A binder for phosphopantetheine adenylyltransferase from Rikenellaceae faces a mixed chemical problem. The site presents a strand whose backbone can accept a partner, greasy side chains that need covering, and charged groups that are costly to take out of water.

Target sequence: MERRALFPGSFDPFTLGHKVVVDQALELFDRIVIAVGVNSEKRGLMTAENRVRLIRDLYKDNHRIEVRTYTELTGAFCRELGIRFILRGLRNNVDFEYERNIAQVNQTLFPEVETILLFTPAKYVAISSSVIRELVTFGGDPTPLMPQNINIKDYL

Starting binder, 66 residues: MDIIEKAIEIIKEKTKLGVLFIFLTDEDFDPDKGFAFDVTMTDGTVYRVFADGDDFTIVRKEDLDQ

A model of the two together, with the target as the first chain:
Amino acid sequence: MERRALFPGSFDPFTLGHKVVVDQALELFDRIVIAVGVNSEKRGLMTAENRVRLIRDLYKDNHRIEVRTYTELTGAFCRELGIRFILRGLRNNVDFEYERNIAQVNQTLFPEVETILLFTPAKYVAISSSVIRELVTFGGDPTPLMPQNINIKDYL
Amino acid sequence: MDIIEKAIEIIKEKTKLGVLFIFLTDEDFDPDKGFAFDVTMTDGTVYRVFADGDDFTIVRKEDLDQ
Repeated sequence: MERRALFPGSFDPFTLGHKVVVDQALELFDRIVIAVGVNSEKRGLMTAENRVRLIRDLYKDNHRIEVRTYTELTGAFCRELGIRFILRGLRNNVDFEYERNIAQVNQTLFPEVETILLFTPAKYVAISSSVIRELVTFGGDPTPLMPQNINIKDYL
Repeated sequence: MDIIEKAIEIIKEKTKLGVLFIFLTDEDFDPDKGFAFDVTMTDGTVYRVFADGDDFTIVRKEDLDQ
């Protein structure tokens, strides 16, 4: 049976830290659906279409990666797709407490869906989408924090 | 991944509890070289699973501190 997992997030933008987590998870799963959450109440750096395009460009030669948008609760989207596992990367203890709380709600609402937490390797823990958004806002160069061969300006 | 699914089903059946989350404790895991993960149950009890190839061992995590 094909082993699938969902990797959900806003990905505004998708970062080098996200890439490392996905690439590690491919050691355990045959396919990963990177699910870009669309939240109409929050204005972002990038359109949902450009967030998806960036990730698809990054993984264009890897057919084990699928990129989707969704507006539902993450557990409901998992149920729709028949995916049992949600992947989340952790950078620190604050992330852990947040993810624990979300996992508890998911266990109540979608008990067939399991959350797998992975450490972000120490080398990448300072990388976040919010730091990248801040750099772009103030004219900084986010390239070292982005996946290789991605120029964020092509997606703004 | 069969190992993660098999282990959590055994733990769920033994305990009659749900799984809250699974924590992959190895930073650079490779299923072919063995790895470990923690399964946290809805009551907060934690089981550590040691996976090696197609085999695995499940222990209650607090028992490892002896």

All structures here are computed, and the effect of each sequence change is inferred from prediction rather than measured. Initially, the binder's first strand pairs with target Thr115 and Leu117, while its first helix lies against target Arg84, Phe85 and Glu114. Every substitution is in the binder, and each mutant is compared with the parent sequence, the best design up to that point.

Does E9R+K12A+F21L+E27V compromise binding?

Result: Yes, predicted binding suffers badly, and the parent sequence stays. No reliable pose emerges, so only the old contacts offer clues. Binder Glu9 and Lys12 form salt bridges with target Arg84 and Glu114, and the mutant removes both partners. It also shrinks strand residue Phe21, which rests against target Phe96, Arg100 and Leu117. The blame cannot be divided.

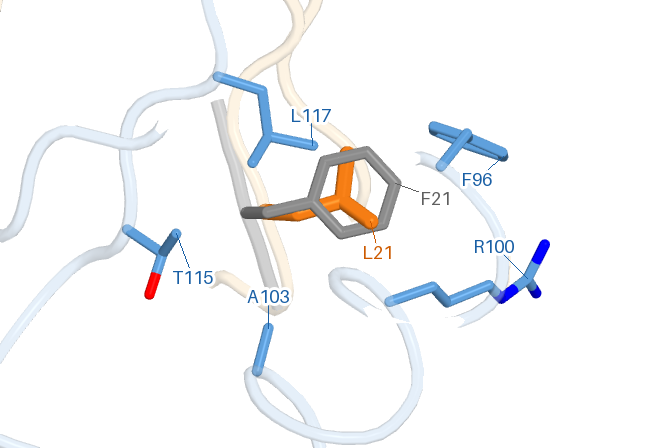
F21L, laid onto the parent's pose near target Phe96, Arg100 and Leu117, with the old side chain gray, the new one orange and target residues blue. Dashes in these pictures mark polar contacts in a single prediction; the text counts only contacts that most of the models share.

Could M1E+E9G+L20K weaken the interaction with the target?

Result: Yes, it likely weakens it greatly, and the mutant is dropped. The complex cannot be modelled with confidence. Charges replace the binder's Met1, which touches target Phe29 and Phe85, and its Leu20, which touches target Ala103 and Gln104. Glycine removes the Arg84 salt bridge and may also loosen the binder's helix.

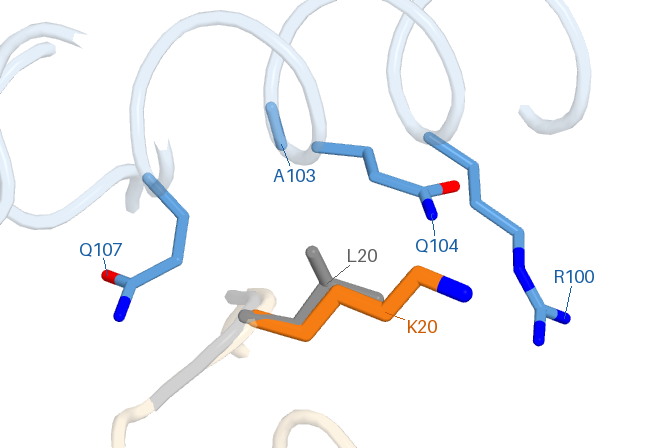
L20K, laid onto the parent's pose near target Ala103, Gln104 and Gln107.

After L24K+E27Q+D30E+P31R, does the binder attach better than before?

Result: No, it is predicted to attach far less well, so the parent sequence stands. No dependable pose is found. Binder Leu24 sits on the pairing strand against target Leu28, Ile116 and Leu118, a greasy patch with little to offer a lysine's charge. The other substitutions alter the following loop and may contribute.

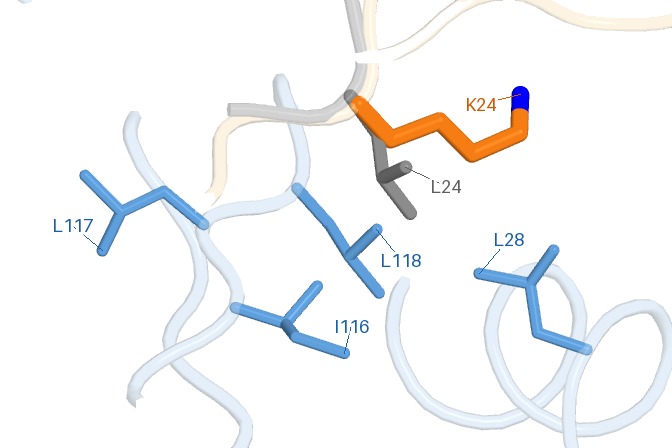
L24K with target Leu28, Ile116, Leu117 and Leu118.

Is it true that F23Y+E27L would leave binding unaffected?

Result: No, predicted binding drops, and neither substitution is kept. Binder Tyr23 meets target Leu90, Leu117 and Phe119 just as phenylalanine does, but brings a hydroxyl into nonpolar surroundings, a possible cost. In the loop, binder Leu27 gains packing against target Leu118, Phe119 and Pro121, while binder Phe35 loses target Leu28. Added contacts do not guarantee a better design.

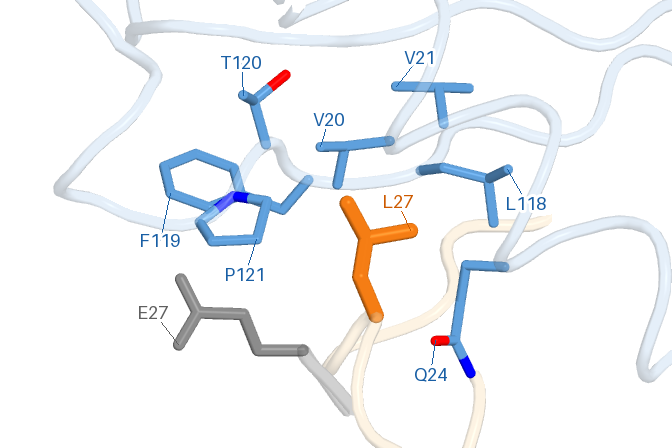
E27L among target Gln24, Leu118, Phe119 and Pro121.

Is binding compromised by K14Q+F23L?

Result: It isn't; predicted binding strengthens, and this mutant becomes the parent sequence. Binder Leu23 keeps target Leu117 and Phe119 but gives up Leu90, and binder Ile4 now reaches target Ile116. Helix position 14 has no lasting target contact before or after. A smaller hydrophobic residue at 23 may let the strand settle better, though its effect is not isolated.

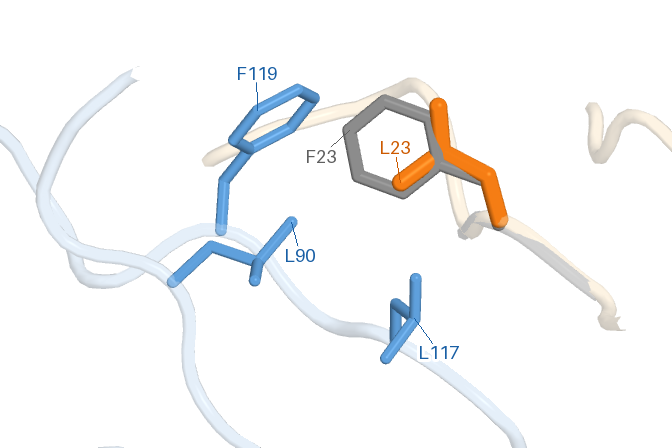
F23L beside target Leu90, Leu117 and Phe119.

Could K12I+E27K weaken the interaction?

Result: Yes, a severe weakening is expected, and the mutant is set aside. It has no trustworthy pose. Isoleucine cannot replace binder Lys12's salt bridge with target Glu114. Binder Glu27, which in this parent touches target Pro121 and hydrogen-bonds to the backbone of Ala122, has its charge reversed. Either loss could matter.

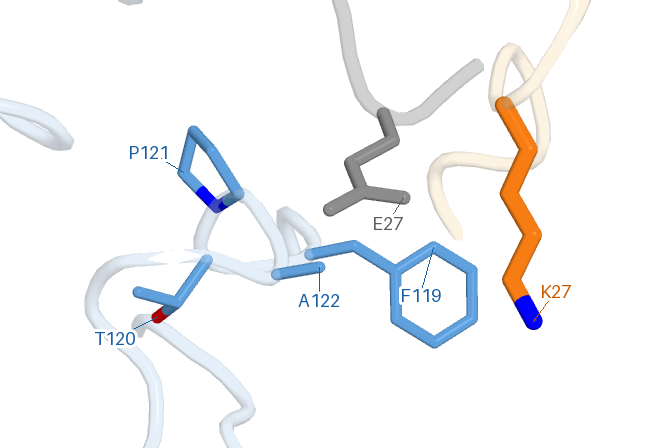
E27K, laid onto the parent's pose near target Pro121 and Ala122.

Does the binder attach better after I22P+E27A+P31K?

Result: No, modelled attachment is much poorer, and the parent sequence is retained. The mutant's placement is uncertain. Binder Ile22 makes backbone hydrogen bonds with target Thr115 and Leu117. Proline lacks the amide hydrogen for such pairing and distorts strands, making it the natural suspect, although the loop substitutions also replace residues that touch the target.

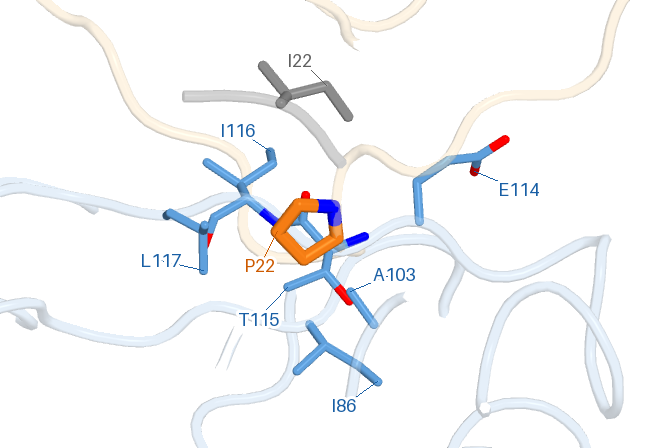
I22P, laid onto the parent's pose alongside target Thr115, Ile116 and Leu117.

Would L20A+L24K leave binding unaffected?

Result: No, binding is predicted to fall, so the mutant is discarded. Binder Lys24 preserves the backbone bond to target Leu117 and still touches Leu28 and Leu118, but loses Ile116. Binder Ala20 only grazes target Gln104, where leucine packs against it. The strand remains paired, so poorer side-chain coverage is a plausible cause.

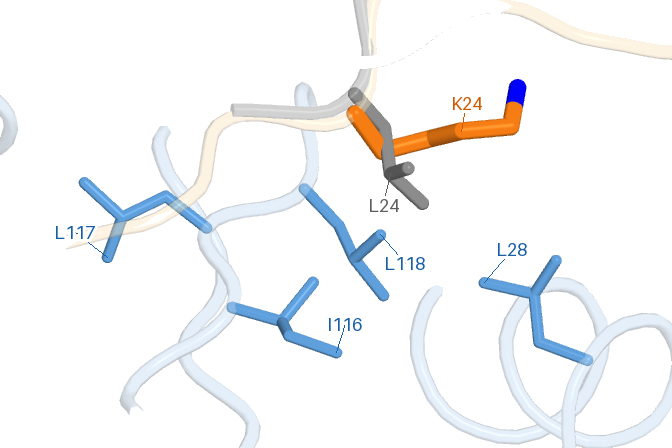
L24K against target Leu28, Ile116 and Leu118.

Does I8Q+L24W compromise binding?

Result: Yes, the predicted loss is large, and the parent sequence remains. No convincing pose forms. Glutamine replaces the binder's helix residue Ile8, a nonpolar partner for target Phe85. Tryptophan may be too bulky for the space that Leu24 occupies among target Leu28, Ile116 and Leu118.

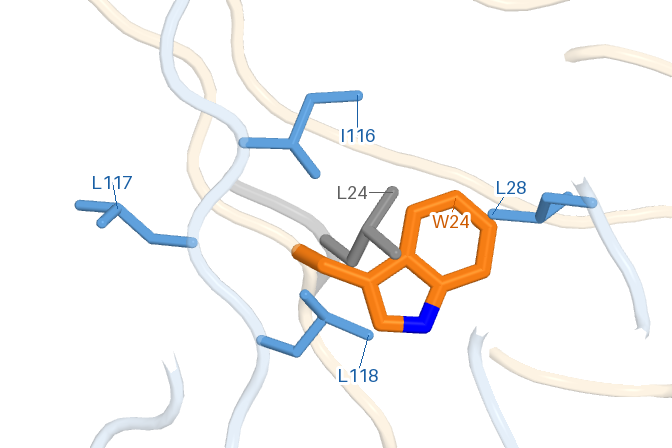
L24W, laid onto the parent's pose near target Leu28, Ile116 and Leu118.

Could F21V+F29T weaken the interaction?

Result: Yes, it likely weakens it sharply, and both substitutions are left behind. Binder Val21 still touches target Phe96, Arg100 and Leu117, though with less surface than an aromatic ring offers. In the loop, binder Phe29 lies against target Gln24, Glu27 and Leu28, whereas threonine holds no stable contact. Binder Ile4 also loses target Phe85 and Ile116, suggesting a wider shift.

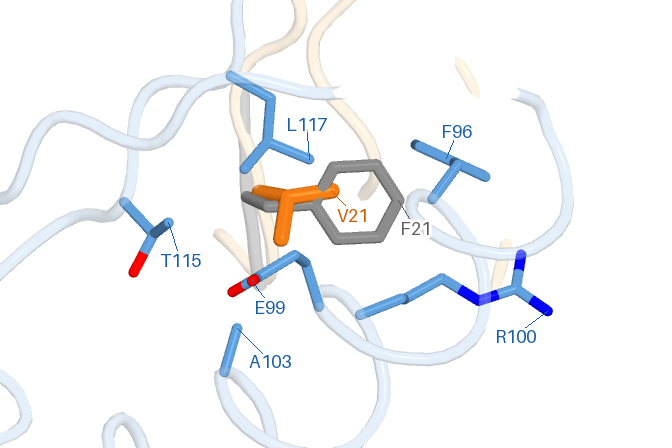
F21V with target Phe96, Arg100 and Leu117.

With I4W+L24F+D32K, does the binder attach better than before?

Result: Yes, it is predicted to attach better, and this is the new parent sequence. In the binder's helix, Trp4 keeps isoleucine's contacts with target Phe85 and Ile116 and extends to Arg3, Leu28 and Phe29. Binder Phe24 retains leucine's partners and backbone bond, while loop position 32 remains off the interface. The larger rings plausibly cover the hydrophobic surface more fully, but neither earns the credit alone.

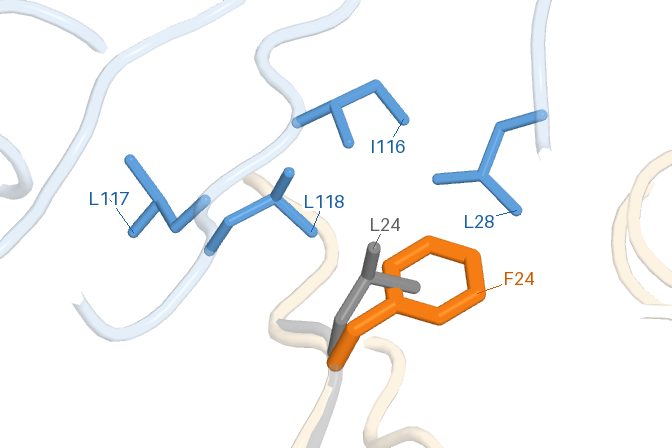
L24F among target Leu28, Ile116 and Leu118.

Is it true that F24Y+F29M would leave binding unaffected?

Result: No, computed binding drops steeply, and the parent sequence is kept. Binder Tyr24 stays paired with target Leu117 but loses Ile116, perhaps because its hydroxyl fits the greasy patch poorly. Binder Met29 fails to keep phenylalanine's contact with target Leu28, so both substitutions give up hydrophobic packing.

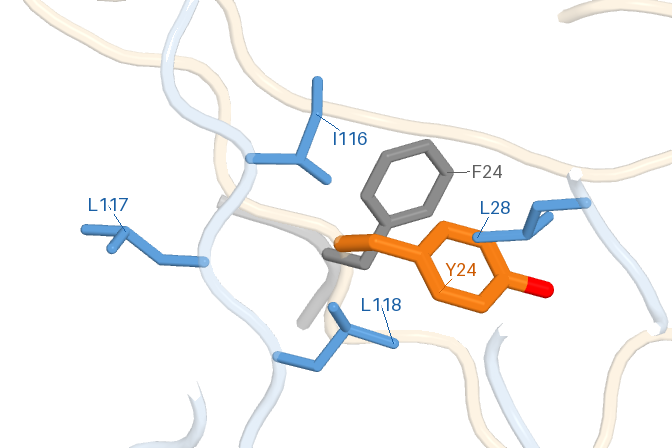
F24Y beside target Leu28, Ile116 and Leu118.

Is binding compromised by L23V+F24L?

Result: Yes, heavily, according to the prediction, and the mutant goes no further. Binder Val23 still meets target Leu117 and Phe119, while binder Leu24 no longer reaches Ile116. Leucine does reach it in earlier parents, so context matters. Shrinking neighboring strand residues together may loosen the fit, though the contacts hardly explain so large a drop.

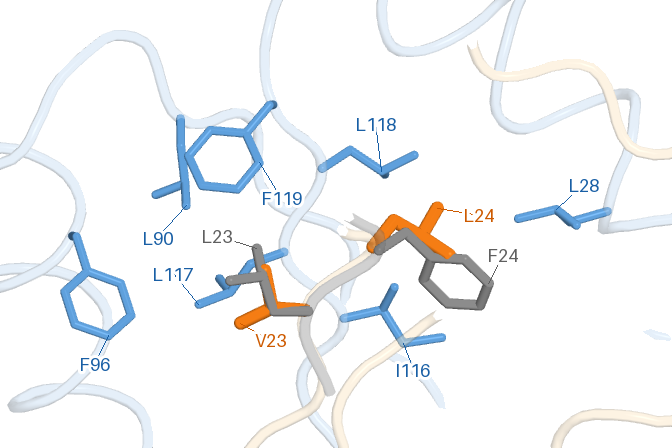
L23V+F24L with target Leu28, Ile116, Leu117 and Phe119.

Could E5N+I8R+K33A+F56A weaken the interaction?

Result: Unlikely; it should strengthen it, and the mutant takes over as the parent sequence. Binder Ile8 only brushes target Glu114, whereas Arg8 forms a salt bridge with it and packs against Phe85, despite the like charge of target Arg84 nearby. Binder Asn5 surrenders glutamate's salt bridges with target Arg3 and Arg84. Positions 33 and 56 make no persistent target contact. Arginine's long stem and charged tip seem suited to this mixed surface, though its contribution is not tested separately.

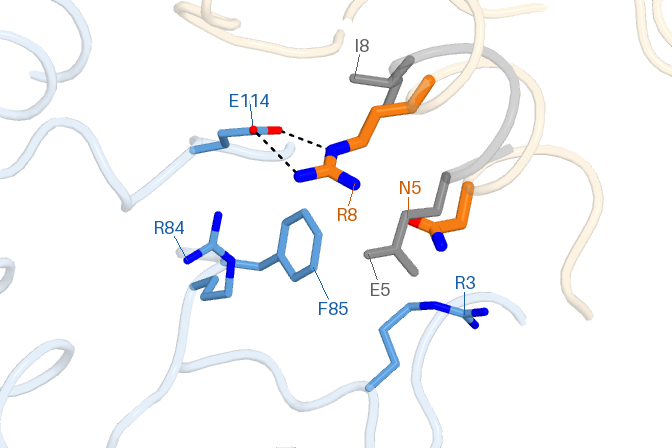
E5N+I8R near target Arg3, Arg84, Phe85 and Glu114.

After D2N+G34S+T45V, does the binder attach better?

Result: No, it is expected to attach less well, so the parent sequence holds. Near the binder's N-terminus, Asp2 forms a salt bridge with target Arg3, which neutral asparagine scarcely touches. That is the visible loss. Binder positions 34 and 45 lie away from the target but could affect the fold.

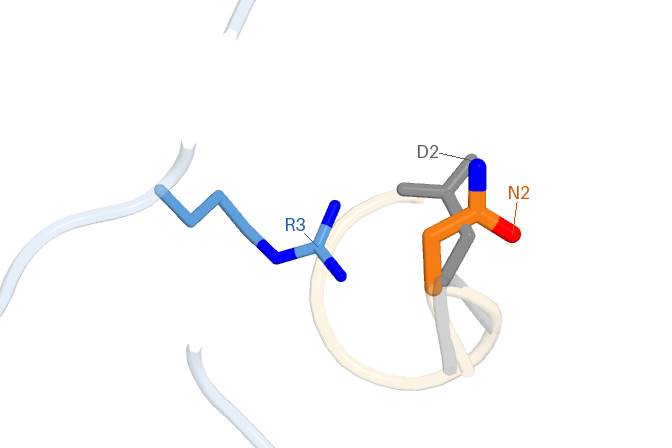
D2N next to target Arg3.

Would R8I+F29D leave binding unaffected?

Result: No, predicted binding falls a long way, and the mutant is not adopted. No firm pose is obtained. Isoleucine removes binder Arg8's salt bridge with target Glu114, but earlier parents dock with Ile8. That points suspicion at binder Asp29, which replaces the ring touching target Leu28 with a negative charge near target Glu27.

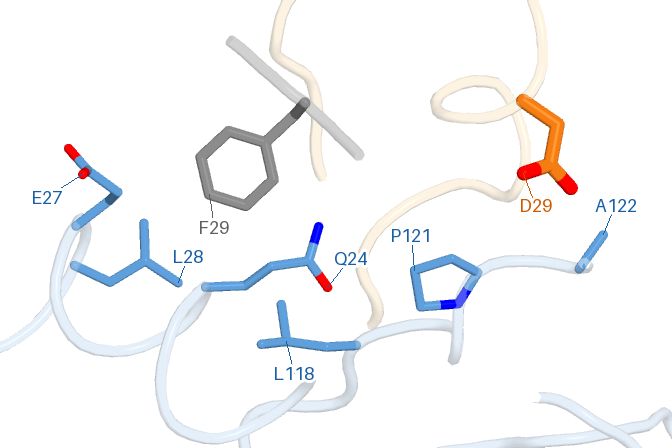
F29D, laid onto the parent's pose near target Gln24, Glu27 and Leu28.

The best design overall carries I4W+E5N+I8R+K14Q+F23L+L24F+D32K+K33A+F56A. Its interface is modelled with confidence, and its predicted binding is far better than that of the starting binder.

Final sequence: MDIWNKAREIIKEQTKLGVLFILFTDEDFDPKAGFAFDVTMTDGTVYRVFADGDDATIVRKEDLDQ

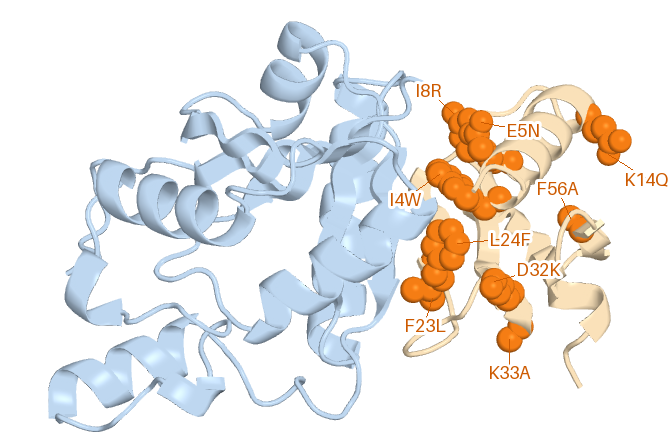
The whole final complex, with the target pale blue, the binder pale orange and side chains that differ from the start as orange spheres.

For this target, the predictions favor a binder strand paired through Ile22 and Phe24 with the backbone of target Thr115 and Leu117, and lined with nonpolar side chains. Binder Leu20 meets target Gln104 and Gln107, Phe21 lies against Phe96 and Arg100, and Leu23 covers Leu117 and Phe119. Binder Trp4, Phe24 and Phe29 gather aromatic rings around target Leu28, with the first two also reaching Ile116. At the edge, the favored pattern is complementary charge: binder Arg8 and Lys12 for target Glu114, and binder Asp2 for target Arg3.

The predictions disfavor mutants that put proline or lysine in the pairing strand, tyrosine at 23 or 24, or tryptophan at 24, as well as those that shrink Phe21, replace Phe29 or remove Lys12's charge. Because every mutant combines substitutions, these preferences are inferences about each position.